A tyrosine on a strand just past a short loop marks this site, where the heavy and light chains of an antibody Fv meet the target, the Transport-associated OB type 2 domain-containing protein from Galactobacter valiniphilus. Every structure and outcome here comes from computer prediction, with nothing measured in an assay.

The target sequence is MGSVRDARFLSGADLGRTIRVERIGYHLTGTLERVEHELGTVSFTIRRGTAEYLFEVSPHDAVTITGADA

The starting design is VH: EVQLQQSGPGLVKPSQTLSLTCAISGDSVSKDGIIWNWIRQSPSRGLEWLGRTYYKGSWHNDYAVSVKSRITINPDTSKNQFSLQLNSVTPEDTAVYYCARINGIGEDYDPFPALDVWGQGTMVTVSS VL: QAVVTQPASVSGSPGQSITISCTGTSSDVGILQFVSWYQQHPGKAPKLIIYEVSNRHSGISYRFSGSKSGNTASLTISGLQAEDEANYYCSSYRDKISFGGGTKVTVL

Folding the sequences together gives this model.
């Protein structure tokens, strides 16, 4: 179980951390490599193995920082 | 085994409403994590995603921009089906229509989205 | 514009290998994610053959393999057989599905 926060609170301090994201029809866990904040949108990239995945979410969408309790 | 069985008329006149139904066996239309889609295929435009319905705490729908003003997708939990209605059709809506399931399949902890089950297809011709 | 691009046709002789490409067309919206491949014989519905770039769906022959390099995914069919003659579609999933235009495979 990890800690949950709104995407709008992701920052440079979270780069390199393990993030879990829930989306329509799947969820994905990986390393946060980039976060960008725009009006009405938070964009971020997570890496899983050699693959990178780009997400565009609402600032109020939840993301989970996993392994924070370990 | 999950199967999708489509039904609906194959001929629709211009300006009328196209209506199709997709019956589900071996799964539930309201199952969390499963996405129910309508897709169409024509020689000129190939495969075209039209929209989806899914249950996650409540019912959600998303539609392709190209048809958003004319499309409705409705689940029916009592019949374990979901339907497509496309209003104000023109001959450009002539296509084979498919329903299909997105299920996050994979051998890892996280599911991966893929259209793993398709209906048999319904050829719909829009003509006077 | 098209988000995902495929060649219109590819041909090969029985027993040979062929490769079909699938390329995203622009920056953020054209980035391929969760690439899947579908086979469609005439008059039939598409059938899932490869998901998440390289994973074979249940029951799919080992002759089908997938890969991705940069923003180009590839489907390779080895040991080409007459039954492989079909249309092949790739897709990308960025919370919504985007399909490639399809590739007709002809077995000579």
């Amino acid at each position: 179980m990890g800690s949950v926060r709104d995407a709008r609170f992701l920052s440079g301090a979270d780069l390199g951390r393990t993030i879990r994201v829930e989306r329509i029809g799947y969820h994905l866990t990986g390393t946060l490599e980039r976060v960008e904040h725009e009006l009405g949108t938070v964009s971020f990239t997570i890496r899983r193995g050699t693959a990178e995945y780009l997400f565009e979410v609402s600032p109020h969408d939840a993301v989970t920082i996993t392994g924070a309790d370990a | 085994e999950v199967q999708l069985q489509q039904s609906g008329p194959g001929l629709v006149k211009p300006s009328q409403t196209l209506s199709l139904t997709c019956a589900i066996s071996g799964d539930s239309v309201s199952k969390d994590g499963i996405i129910w889609n309508w897709i169409r295929q024509s020689p000129s435009r190939g495969l075209e995603w039209l929209g989806r319905t899914y249950y996650k705490g409540s019912w959600h729908n998303d539609y392709a921009v190209s048809v958003k003003s004319r499309i409705t997708i409705n689940p029916d939990t009592s019949k374990n089906q979901f339907s497509l209605q496309l209003n104000s059709v023109t001959p450009e809506d002539t296509a084979v229509y498919y329903c299909a399931r997105i299920n996050g399949i994979g051998e890892d902890y996280d599911p991966f989205p893929a259209l793993d089950v398709w209906g048999q297809g319904t050829m719909v011709t829009v003509s006077s | 514009q098209a988000v995902v691009t495929q060649p219109a046709s590819v041909s090969g002789s029985p027993g040979q290998s062929i490769t079909i490409s699938c390329t995203g067309t622009s920056s953020d919206v054209g980035i391929l994610q969760f690439v899947s491949w579908y086979q469609q014989h005439p008059g039939k519905a598409p059938k899932l053959i490869i998901y998440e770039v390289s994973n074979r769906h249940s029951g799919i022959s080992y002759r089908f393999s997938g890969s991705k390099s940069g923003n180009t995914a590839s489907l390779t069919i080895s040991g080409l057989q007459a039954e492989d003659e079909a249309n092949y579609y790739c897709s990308s999933y960025r919370d919504k599905i985007s399909f490639g235009g399809g590739t007709k495979v002809t077995v000579l």

Binder residues carry H: or L: for the heavy or light chain, numbered sequentially along each chain. Residues without a prefix, such as that tyrosine, Y26, belong to the target. Each step is compared with the working design, the best so far.

Is H:G33N/L:Q33M/L:F34W/L:Y93M an upgrade? H:G33 grazes G25, L:Q33 lies against Y53 and L54, L:F34 sits on Y26 and Y53, and L:Y93 rests on Y26. L:Q33 and L:Y93 also hydrogen bond to the backbones of L54 and I24, respectively.

No, it is a large predicted downgrade. No reliable pose emerges, so there are no new contacts to read. Methionine cannot reproduce those hydrogen bonds well, which may contribute, but the blame cannot be divided.

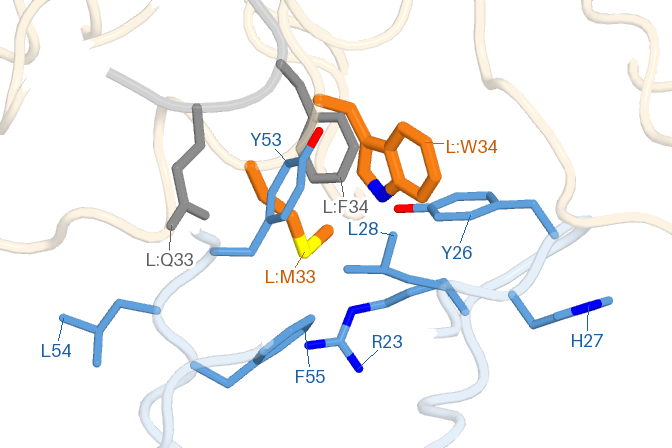
L:Q33M and L:F34W near Y26, Y53 and L54, with old side chains gray, new ones orange and target residues blue. These views use one predicted model apiece and draw its polar contacts as dashes; the discussion ignores those that don't recur across predictions.

How does H:P113V/L:F34V/L:Y93F/L:R94Y compare with the working design? H:P113 in CDR-H3 joins L:F34 and L:Y93 around Y26, while L:R94 only brushes L54 and E56.

It probably underperforms by a wide margin, and the model cannot place it with confidence. Reshaping so much around Y26, while removing the hydroxyl of L:Y93, may be more than the fit tolerates.

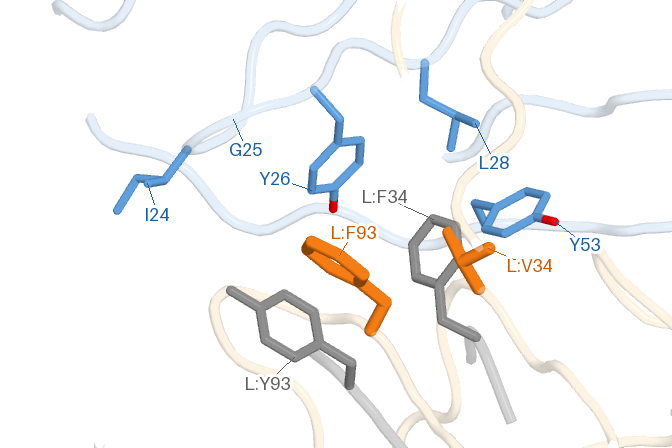
L:F34V and L:Y93F beside I24, Y26 and Y53.

Could H:Y54F/L:F34G boost binding? H:Y54 in CDR-H2 leans on I24, and L:F34 in CDR-L1 spans Y26 and Y53.

No, the prediction is for reduced binding. H:F54 touches I24 and G25, but L:G34 hardly reaches E52 and Y53. The pose shifts, bringing L:E52 into a salt bridge with R48 and breaking the bond from L:Y93 to I24. Glycine plausibly leaves a gap where the target's tyrosines need a nonpolar partner.

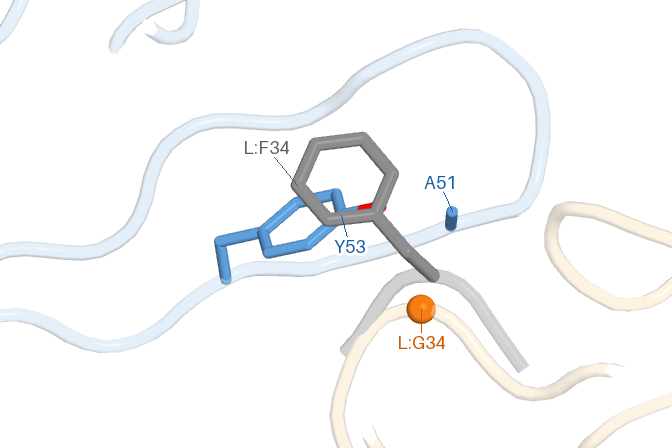
L:F34G near A51 and Y53, with the old binder laid onto the new pose.

Is binding better after H:Y54F/H:F112N, or not? H:Y54 meets I24, and H:F112 in CDR-H3 lightly touches R48 and Y53.

It is predicted to be worse, with no trustworthy pose. H:F112 may support its loop more than its faint contacts suggest, or the hydroxyl of H:Y54 may matter, since both steps removing just that group at this position fare worse.

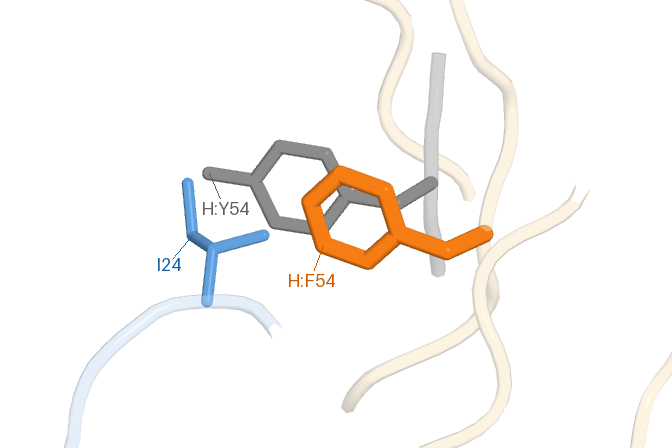
H:Y54F next to I24.

What about H:Y54T/L:Q33L, good idea or bad? The tyrosine covers I24, and the glutamine lies along Y53 and L54, bonding to the latter's backbone.

Bad idea, by the prediction: binding drops sharply and the pose is uncertain. Threonine offers less surface, and leucine has no amide for the backbone bond. Either loss could be responsible.

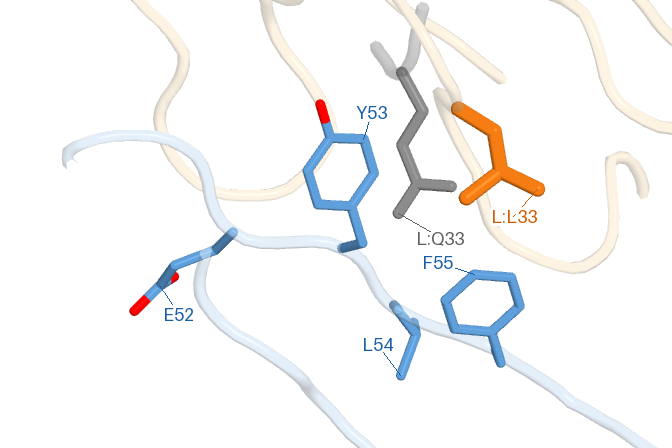
L:Q33L beside Y53 and L54.

Does H:R52Y/L:Q33W/L:E52V/L:D95Q reduce the binder's hold? H:R52 rests against I24, L:Q33 holds the L54 backbone, L:E52 in CDR-L2 hydrogen bonds to Y53, and L:D95 in CDR-L3 forms a salt bridge with R23.

Yes, the modelled hold is greatly reduced, and no dependable pose is found. Valine cannot make the side-chain hydrogen bond and glutamine lacks the charge, so a combined loss of polar anchors is a reasonable guess.

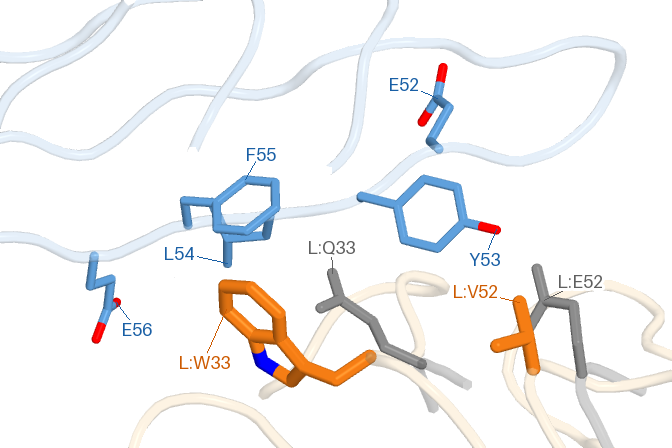
L:Q33W and L:E52V near the target's E52, Y53 and L54.

Would H:R52M/L:D28E be an upgrade? H:R52 contacts I24, while L:D28 in CDR-L1 touches L54 and sits near the like charge of E56.

No, the model makes it a major downgrade and settles on no clear pose. Glutamate keeps the negative charge and might carry it closer to E56. Methionine should suit I24, but the arginine may have a structural role that these contacts do not reveal.

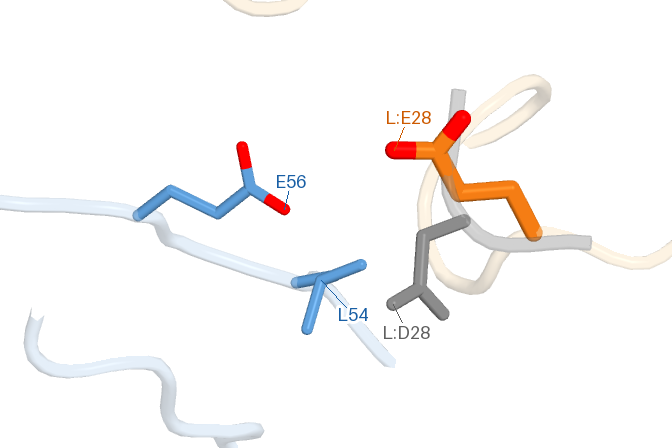
L:D28E near L54 and E56, with the variant laid onto the earlier design's pose.

How does H:D110Y/L:Y93R measure up? H:D110 in CDR-H3 forms a salt bridge with R48, hydrogen bonds to H27 and the T29 backbone, and touches L28. L:Y93 links I24 and Y26.

It probably falls far short of the working design, and its placement is unresolved. R48 loses an acidic partner and Y26 an aromatic neighbour, and either could undo the fit.

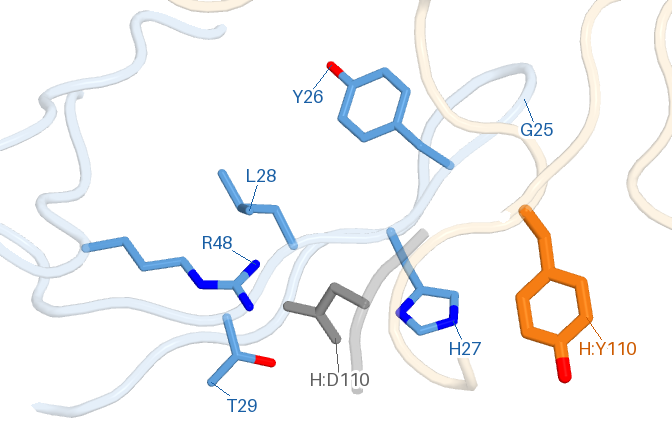
H:D110Y near H27, T29 and R48, with the variant laid onto the earlier design's pose.

Might H:Y54V/H:D110S strengthen binding? Again the tyrosine sits on I24, and the aspartate reaches H27, L28, T29 and R48.

No, it likely weakens the computed binding. H:V54 still touches I24, now joined by H:H60, but H:S110 keeps only a contact with H27. The lost salt bridge and hydrogen bonds are the likelier cause, although the valine is not cleared.

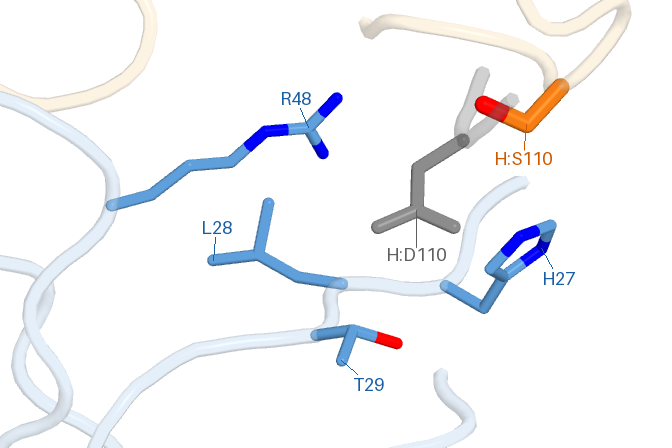
H:D110S among H27, L28, T29 and R48.

Is binding better with H:G106D/H:Y109E/L:V53A/L:R94G, or not? H:G106 and L:V53 have no lasting target contact. H:Y109 in CDR-H3 skims H27 and R48, and L:R94 skims L54 and E56.

The prediction says worse. H:E109 only grazes H27, L:G94 bonds to Y26 through its backbone, and the other two still make no steady contact. Elsewhere, H:K56 loses its salt bridge with E22, and L:Q33 comes off Y53. Glycine may loosen CDR-L3, but the contacts identify no single cause.

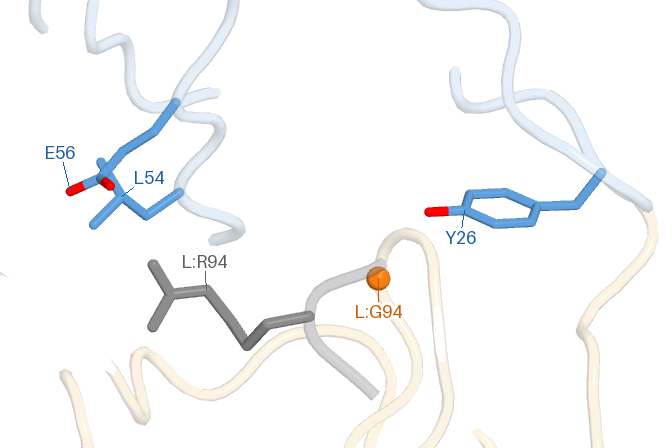
L:R94G near Y26, L54 and E56.

And H:Y109E/H:P111S, good idea or bad? Both lie in CDR-H3, where the tyrosine is barely in contact with H27 and R48 and the proline presses on H27.

Good idea: predicted affinity rises, and this becomes the working design. H:S111 hydrogen bonds to H27, including backbone to backbone, and the backbone of H:E109 bonds to R20 and H27. H:F112 settles onto L28 and R48, and L:F34 reaches L28, though the bridge from H:K56 to E22 goes.

Proline has no backbone NH to donate, so serine plausibly lets the loop pair with the target's strand. H:Y109E was also part of the previous, losing step, but neither change is tested alone.

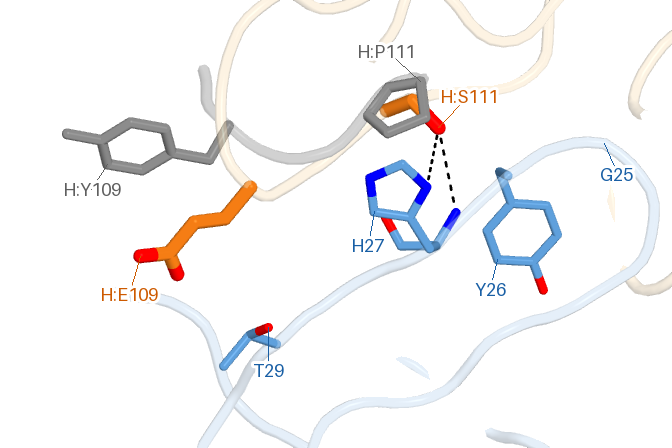
H:P111S and H:Y109E beside Y26, H27 and T29.

Does L:I31R/L:N55E loosen the hold on the target? L:I31 in CDR-L1 just reaches L54, and L:N55 in CDR-L2 has no regular contact.

No, the predicted hold becomes firmer, and both changes are kept. L:R31 lies against L54 and forms a salt bridge with the target's E52, while L:E55 makes no steady contact. H:D108 also gains a backbone bond to H27, and L:D95 a hydrogen bond to Y26. Arginine seems the likelier contributor, since its long stem can cover a leucine while its tip meets an acid.

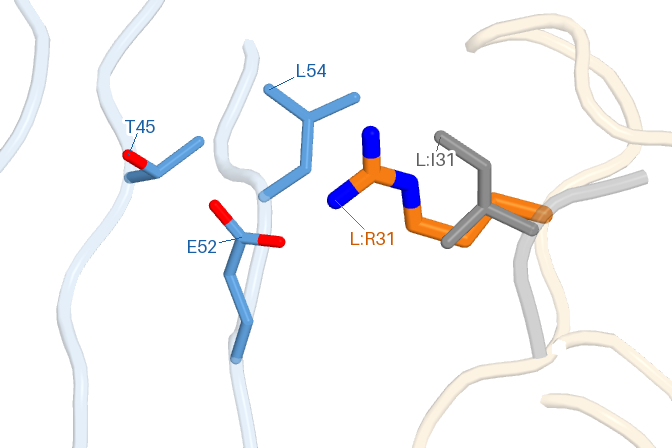
L:I31R near the target's T45, E52 and L54.

Is H:K31S/H:E107D/L:F34L/L:H57F an upgrade? H:K31 and L:H57 have no consistent target contact, H:E107 brushes H27, and L:F34 now touches Y26, L28 and Y53.

Yes, a predicted upgrade, and all four changes carry forward. L:L34 keeps Y26 and Y53, so an aromatic ring is apparently optional there. H:S31 and L:F57 still do not engage the target.

Backbone bonds form from H:D107 to H27, H:D108 to R20 and H:E109 to T29, while H:E109 releases H27 and L:D95 releases Y26. A better seated CDR-H3 may explain the gain, though no change can claim it alone.

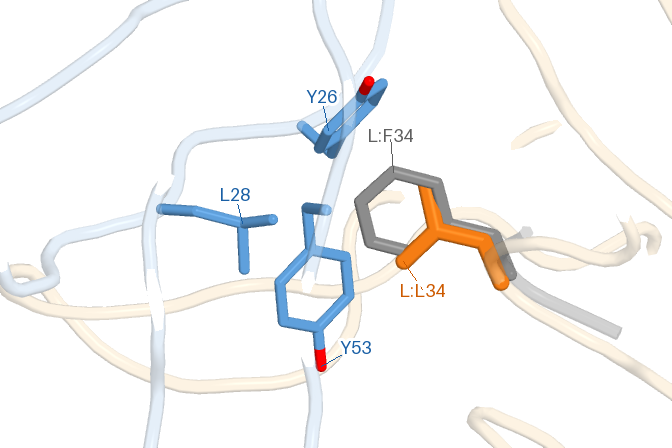
L:F34L among Y26, L28 and Y53.

How does H:I35T/H:Y54K compare with this working design? H:I35 in CDR-H1 covers I24 and G25, and H:Y54 flanks I24.

It probably performs far worse, and no convincing pose appears. Both replacements are more polar, which likely suits the greasy side chain of I24 poorly.

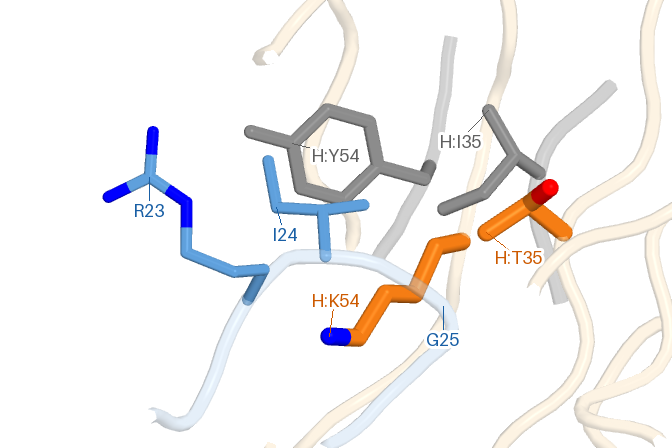
H:I35T and H:Y54K around R23, I24 and G25.

Could H:I35R/H:Y54H boost binding? The same isoleucine and tyrosine are at stake, both resting on the I24 loop.

No, expected binding falls steeply. Both new residues touch I24, and H:R35 even bonds to its backbone, but it no longer covers G25, and H:R52 loses I24. The new hydrogen bond probably cannot repay the cost of crowding a charge against this nonpolar loop.

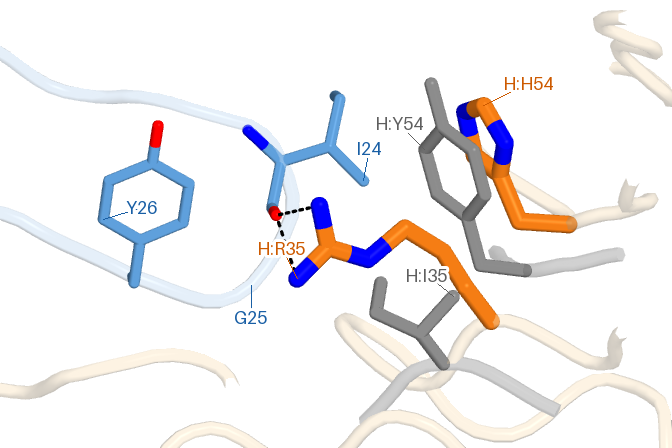
H:I35R and H:Y54H near I24, G25 and Y26.

Is binding better after H:G104L/H:P113A, or not? In CDR-H3, the glycine scarcely meets G25, and the proline lies on Y26.

It is predicted to be much worse. H:L104 now presses on G25 and H:A113 still touches Y26, so the contacts do not explain the drop. Glycine's flexibility and proline's rigidity may be what give this loop its shape.

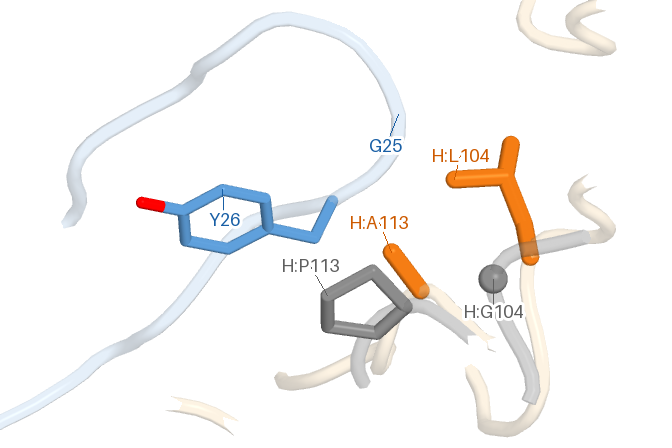
H:G104L and H:P113A beside G25 and Y26.

The best design overall therefore carries H:K31S/H:E107D/H:Y109E/H:P111S/L:I31R/L:F34L/L:N55E/L:H57F. It is predicted to bind far better than the start, with a confidently modelled interface.

Its sequence is VH: EVQLQQSGPGLVKPSQTLSLTCAISGDSVSSDGIIWNWIRQSPSRGLEWLGRTYYKGSWHNDYAVSVKSRITINPDTSKNQFSLQLNSVTPEDTAVYYCARINGIGDDEDSFPALDVWGQGTMVTVSS VL: QAVVTQPASVSGSPGQSITISCTGTSSDVGRLQLVSWYQQHPGKAPKLIIYEVSERFSGISYRFSGSKSGNTASLTISGLQAEDEANYYCSSYRDKISFGGGTKVTVL

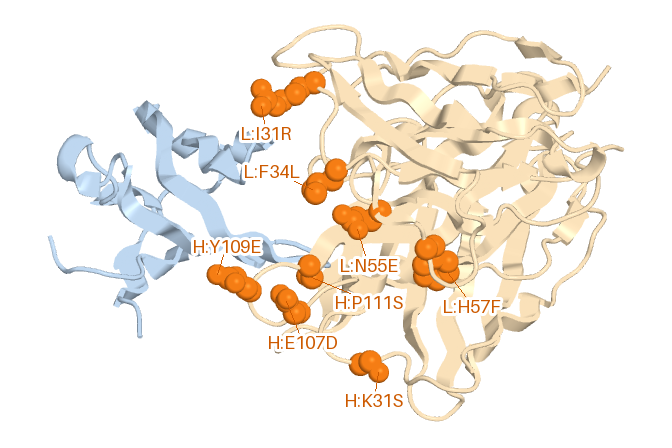
The whole final complex, with the target pale blue, the binder pale orange and side chains that differ from the start as orange spheres.

So what does this target want? The predictions favor close packing around I24 and G25 from H:I35, H:R52 and H:Y54, and around Y26 from H:P113, L:Y93 and a sizeable nonpolar residue such as leucine at L:34. They favor a CDR-H3 whose backbone bonds to R20, H27 and T29, with serine at H:111 and H:F112 against L28 and R48.

Around that core, they favor matched charges: H:D110 with R48, L:D95 with R23, L:R31 with E52 and L:R94 with E56. L:Q33 and L:E52 supply hydrogen bonds to the L54 backbone and Y53.

Since changes always come in groups, the cautions are inferences. The predictions argue against more polar replacements at H:35 and H:54, removing the side chain at L:34, giving up the acid at H:110 or the hydrogen bonding of L:Q33 and L:Y93, and disturbing H:G104 and H:P113 together.